A binder for this site on the glutathione transferase of Macrostomum lignano has to cover leucine and isoleucine side chains that lie among arginines and acidic residues. The chemical problem is to bury nonpolar surface while giving the neighbouring charges suitable partners.

Target sequence: MSLKVYYDLMSQPARAVLLFLKKNSIEHTPVLIDLRRRAHLTDEFRQVNHFQRVPAIEDSGFCLSESAAILRYLCRRFPCPDHWYPKDLQARARIDQYLDWQHLNTRLNAALLFQTLVIRPRATGQPVDQQRADFYRQELAGTLDHLENFFLRDTPYLAADRISIADLLAACELEQPTACGFSYSAESHPRLLAWMGRVKADLAPHFEEAHRILYMVRDRYNSRQLDTGSGGGPAPRI

The starting design is a helical minibinder of 82 residues: MSRRDRDEALQFIFDFFDWDILDYLFSALDRDDSEEADDLLFDLYEAFANLQDPDSDDPIENAADFFDAFDDAAEFVRRRRR

All structures and binding changes described here are computed, and none has been checked by measurement. Each trial substitutes binder residues in the baseline, the best design so far, and only improvements are carried forward.

## Trial 1: position 7

Glutamate goes in place of Asp7, which has no steady target contact. Predicted affinity shows no real departure from the baseline. The variant cannot be placed reliably on the target, so contacts offer no explanation.

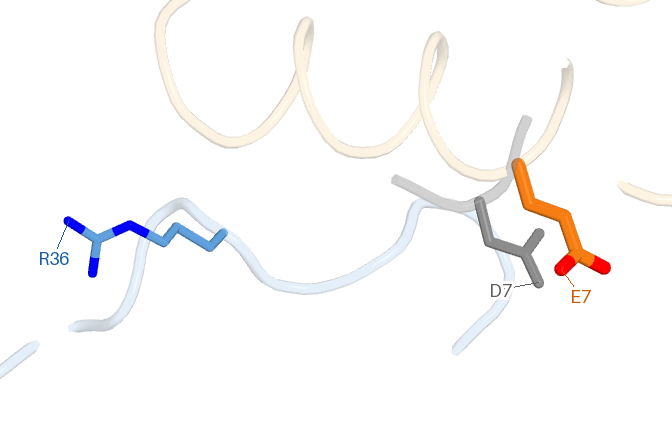
Glutamate (orange) in place of binder Asp7 (gray), with target Arg36 (blue). In every panel, a dashed line is a polar contact in that particular model; the text follows the consensus of the predictions, so the two can differ.

## Trial 2: positions 21 and 49

Aspartate goes in place of Ile21, which rests against target Arg107 and Leu108, and glutamine in place of Ala49, which lacks a steady partner. After these substitutions, predicted affinity is lower. No dependable bound structure emerges. Lost nonpolar packing at position 21 is a plausible cause, though the changes are not separated.

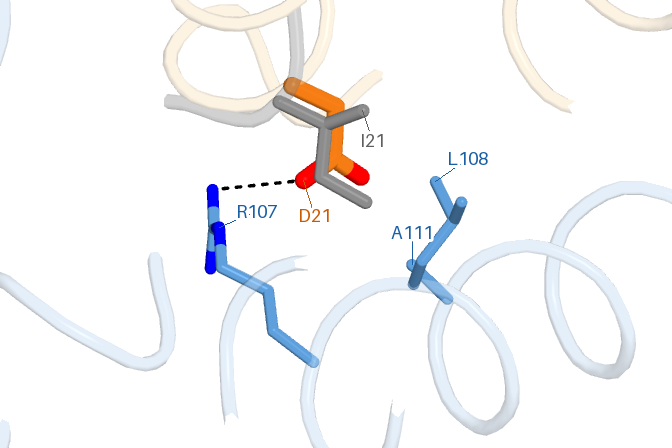
Aspartate in place of binder Ile21, with target Arg107, Leu108 and Ala111.

## Trial 3: positions 12, 18 and 21

Histidine goes in place of Phe12, asparagine in place of Asp18 and methionine in place of Ile21. Phe12 touches target Val118, Ile119 and Arg122, and Ile21 touches target Arg107 and Leu108. Asp18 hydrogen-bonds to target Gln12 and pairs with Arg107, close to Glu173.

With these changes, recognition is expected to continue essentially unaltered. His12 retains only target Arg122, Asn18 keeps the hydrogen bond without the salt bridge, and Met21 adds target His103. That addition and reduced repulsion from target Glu173 may offset the losses.

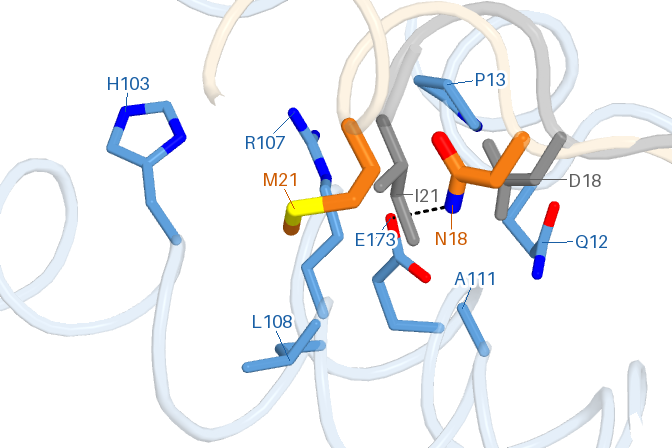
Asparagine and methionine in place of binder Asp18 and Ile21, with target Gln12, His103, Arg107 and Glu173.

## Trial 4: position 67

Lysine goes in place of Phe67, which lies against target Gln115, Ile119 and Arg120. The prediction is that binding deteriorates. The new geometry is uncertain, but a positive charge probably fits poorly beside an isoleucine and an arginine.

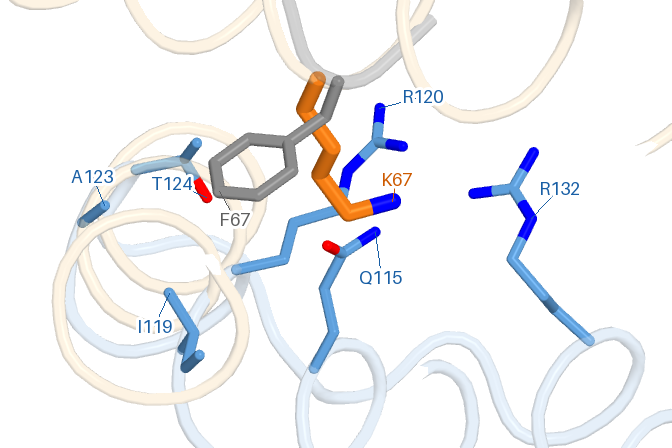
Lysine in place of binder Phe67, overlaid on the baseline pose, with target Gln115, Ile119 and Arg120.

## Trial 5: positions 12, 52 and 67

Aspartate goes in place of Phe12, isoleucine in place of Gln52 and glutamine in place of Phe67. Both phenylalanines contact target Ile119, while Gln52 grazes target Thr42. Predicted affinity declines from the baseline. No reliable pose is available, but polar replacements for both rings may leave target Ile119 poorly covered.

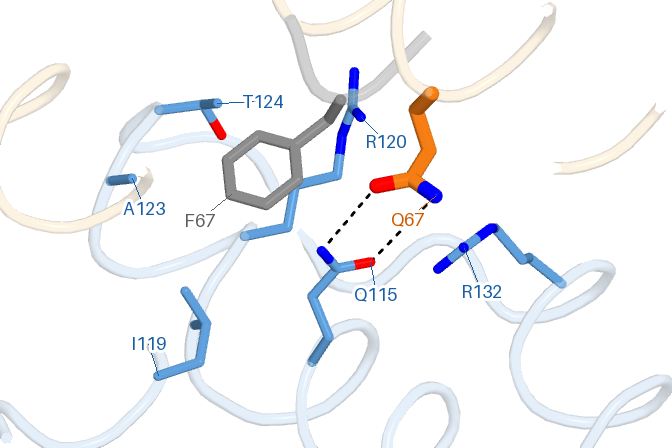
Glutamine in place of binder Phe67, with target Gln115, Ile119 and Arg120.

## Trial 6: position 20

Glutamate goes in place of Asp20, a second-helix residue that touches target Pro13 and forms a salt bridge with Arg107. After this substitution, computed affinity is higher, and the variant becomes the baseline.

Glu20 keeps both contacts and hydrogen-bonds to the backbone and side chain of target Ser67. The extra methylene apparently brings these partners within reach, outweighing the like charge of nearby target Glu66.

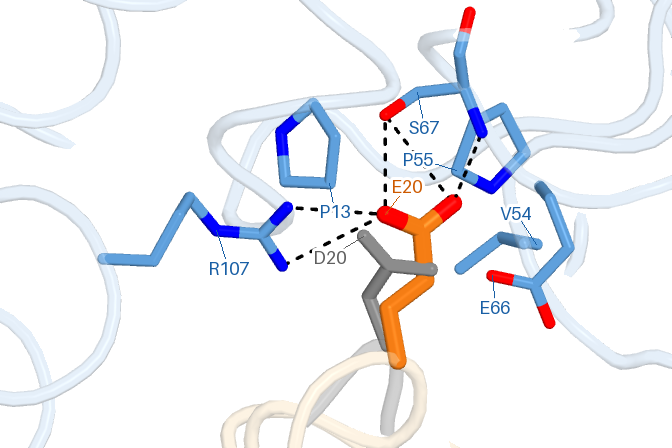
Glutamate in place of binder Asp20, with target Pro13, Glu66, Ser67 and Arg107.

## Trial 7: position 75

Glutamine goes in place of Glu75, which brushes target Phe135 and Tyr136. Recognition is expected to stay about the same. Gln75 remains peripheral, suggesting that charge matters little here. Elsewhere, binder Ile21 gains contact with target His103, while binder Phe70 loses target Gln115.

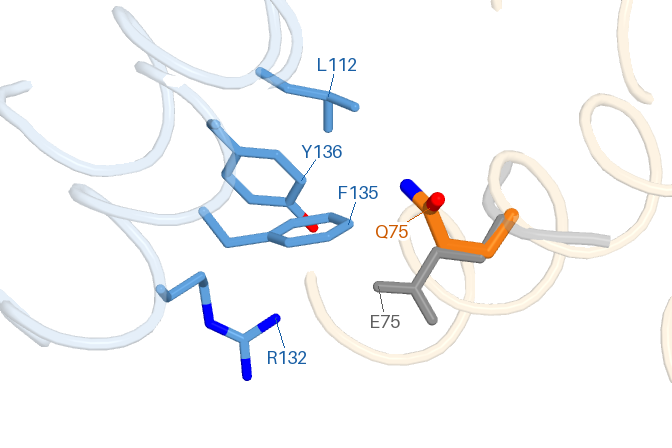
Glutamine in place of binder Glu75, with target Leu112, Phe135 and Tyr136.

## Trial 8: position 78

Tryptophan goes in place of Arg78, which hydrogen-bonds to target Asn109 and pairs with Glu139. Modelled binding deteriorates. The ring meets target Leu108, Phe135, Tyr136 and Glu139, but both polar links disappear, as does the hydrogen bond from binder Asp71 to target Gln115. Added packing seemingly cannot repay the lost polar bonding.

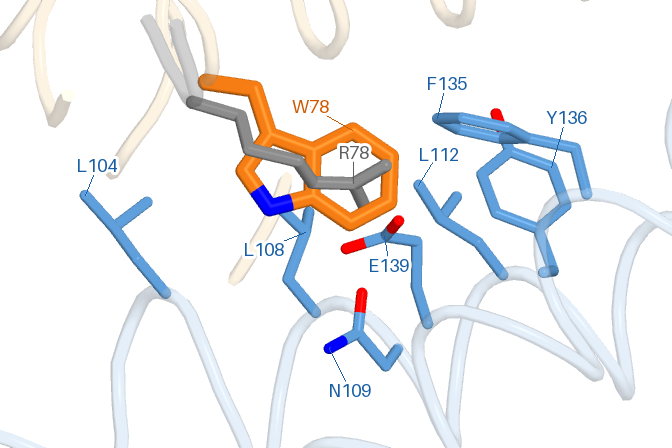
Tryptophan in place of binder Arg78, with target Leu108, Asn109, Tyr136 and Glu139.

## Trial 9: positions 15 and 71

Glutamate goes in place of both Asp15 and Asp71. The former pairs with target Arg36, near Asp8 and Asp34; the latter bonds to target Gln115 and Arg120. Predicted affinity improves over the baseline, and both substitutions are kept.

Glu15 retains its salt bridge, clears target Asp34 and touches Met10. Glu71 adds a salt bridge to target Arg132 and a hydrogen bond to Tyr136, although binder Phe17 loses its packing against target Gln115. Longer reach probably helps, but neither substitution can be credited alone.

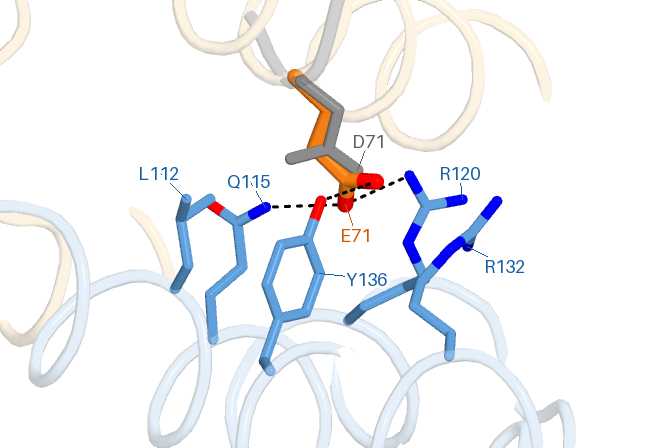
Glutamate in place of binder Asp71, with target Gln115, Arg120, Arg132 and Tyr136.

## Trial 10: positions 12 and 24

Threonine goes in place of Phe12, now touching target Val118, Ile119, Arg122 and Ile238, and lysine in place of Tyr24, which covers target His103 and Leu104. After these substitutions, predicted affinity is far lower.

The binder shifts, and its Glu15 leaves target Met10. Thr12 meets target Arg122 and Ala123, while Lys24 pairs with target Glu66 and keeps His103 but loses Leu104. Reduced nonpolar coverage at either position could be responsible.

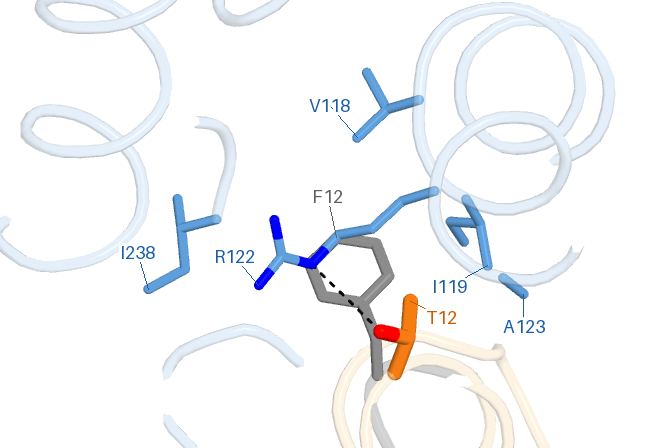
Threonine in place of binder Phe12, with target Val118, Ile119, Arg122 and Ala123.

## Trial 11: positions 52, 67 and 75

Glutamate goes in place of Gln52, tyrosine in place of Phe67 and alanine in place of Glu75. Phe67 sits against target Gln115, Ile119, Arg120 and Ala123; the others only skim the target. Recognition is expected to deteriorate sharply.

Tyr67 loses target Ile119 and Ala123 and hydrogen-bonds to Gln115, which loses its bond to binder Glu71. Glu52 and Ala75 make little or no contact, so the hydroxyl is a likely but unproven cause.

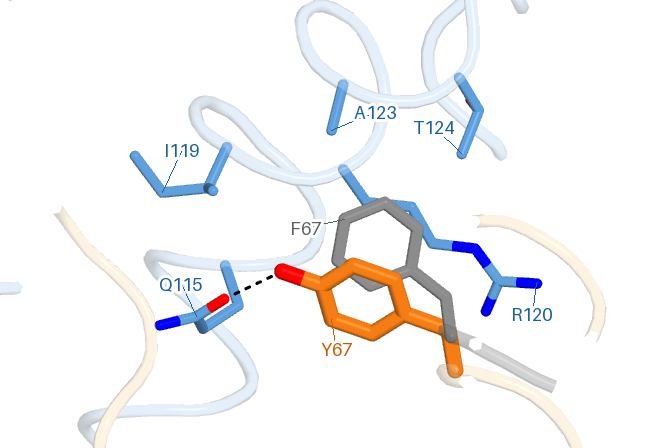
Tyrosine in place of binder Phe67, with target Gln115, Ile119, Arg120 and Ala123.

## Trial 12: positions 14, 63 and 70

Histidine goes in place of Phe14, glutamate in place of Ala63 and leucine in place of Phe70. On the target, the first touches Leu35 and Ala39, the second grazes Ala123, and the third touches Leu112. The prediction is that binding weakens greatly. Without a trustworthy pose, lost aromatic packing cannot be distinguished from a misplaced charge.

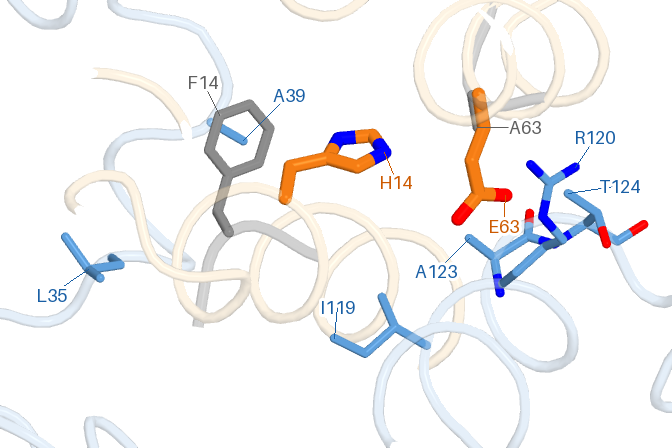
Histidine and glutamate in place of binder Phe14 and Ala63, overlaid on the baseline pose, with target Leu35, Ala39 and Ala123.

## Trial 13: position 7

Glutamate in place of Asp7, still without a steady partner, is tried on the current baseline. Predicted affinity shows no appreciable departure from it. Glu7 also makes no lasting contact, consistent with a peripheral position.

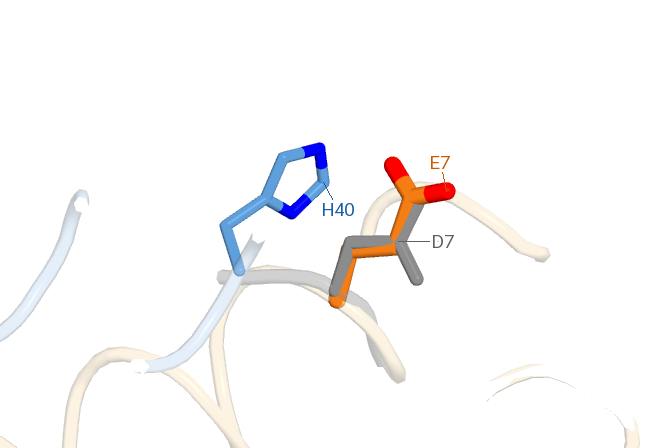
Glutamate in place of binder Asp7, with target His40.

## Trial 14: positions 17, 45 and 78

Tyrosine goes in place of Phe17, histidine in place of Tyr45 and glutamine in place of Arg78. Phe17 brushes target Gln115 and Ile119, Tyr45 has no steady contact, and Arg78 bonds to target Asn109 and Glu139. Afterwards, computed affinity is about the same.

Tyr17 hydrogen-bonds to target Gln115, His45 stays unengaged, and binder Glu71 loses its bond to target Tyr136. Gln78 gives up the salt bridge but hydrogen-bonds to target Asn109 and the Leu104 backbone. Hydrogen bonding may therefore suffice here, unless Tyr17 is compensating.

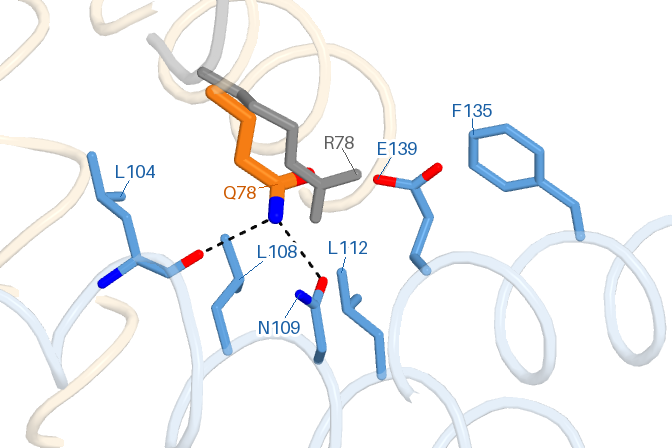
Glutamine in place of binder Arg78, with target Leu104, Asn109 and Glu139.

## Trial 15: positions 11, 12 and 67

Glutamate goes in place of Gln11, threonine in place of Phe12 and leucine in place of Phe67. Gln11 touches target Arg36, and both rings pack around target Ile119. Recognition is expected to improve, and all three substitutions are kept.

Glu11 adds a hydrogen bond to target His40. Thr12 contacts target Ile119, Arg122 and Ala123, and Leu67 retains target Gln115, Ile119 and Arg120. A new bond with largely preserved packing may explain the joint gain. The tolerance of Thr12 here points toward Lys24 as the problem in trial 10.

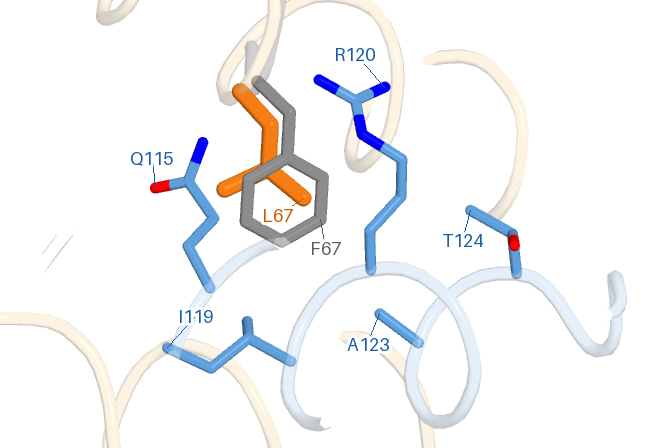
Leucine in place of binder Phe67, with target Gln115, Ile119 and Arg120.

## The resulting design and the target's preferences

The best design comes from trial 15 and carries Glu11, Thr12, Glu15, Glu20, Leu67 and Glu71. It is predicted to bind far better than the start, with a confidently modelled interface.

Final sequence: MSRRDRDEALETIFEFFDWEILDYLFSALDRDDSEEADDLLFDLYEAFANLQDPDSDDPIENAADFLDAFEDAAEFVRRRRR

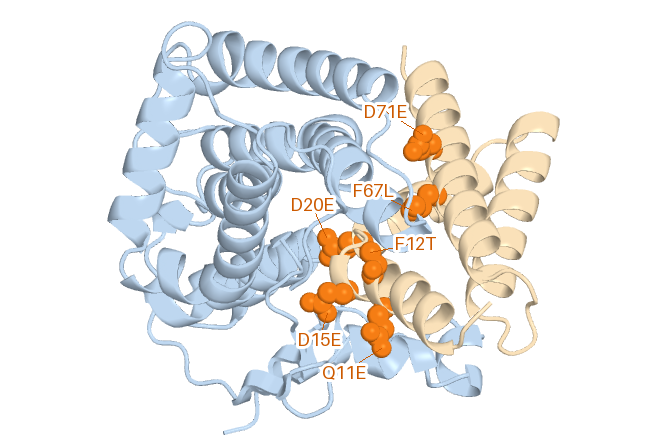
The final complex, with the target pale blue, the binder pale orange and side chains that differ from the start as orange spheres.

The predictions favor acidic side chains long enough to reach several partners. The clearest case is binder Glu20, spanning target Ser67 and Arg107. Grouped substitutions also support binder Glu71 at target Arg120 and Arg132, Glu15 at target Arg36, and Glu11 at target His40.

They also favor a nonpolar residue, leucine or phenylalanine, at binder position 67, and a hydrogen-bonding partner for target Asn109 at position 78. Less directly, they support isoleucine or methionine at 21, tyrosine at 24, and retaining the phenylalanines at 14 and 70. Position 12 need not be aromatic, and positions 7 and 75 tolerate conservative changes.

The predictions argue against lysine at 67 and tryptophan at 78. On grouped evidence, they also discourage glutamine or tyrosine at 67 and charges in place of the packing residues at 12, 21 and 24.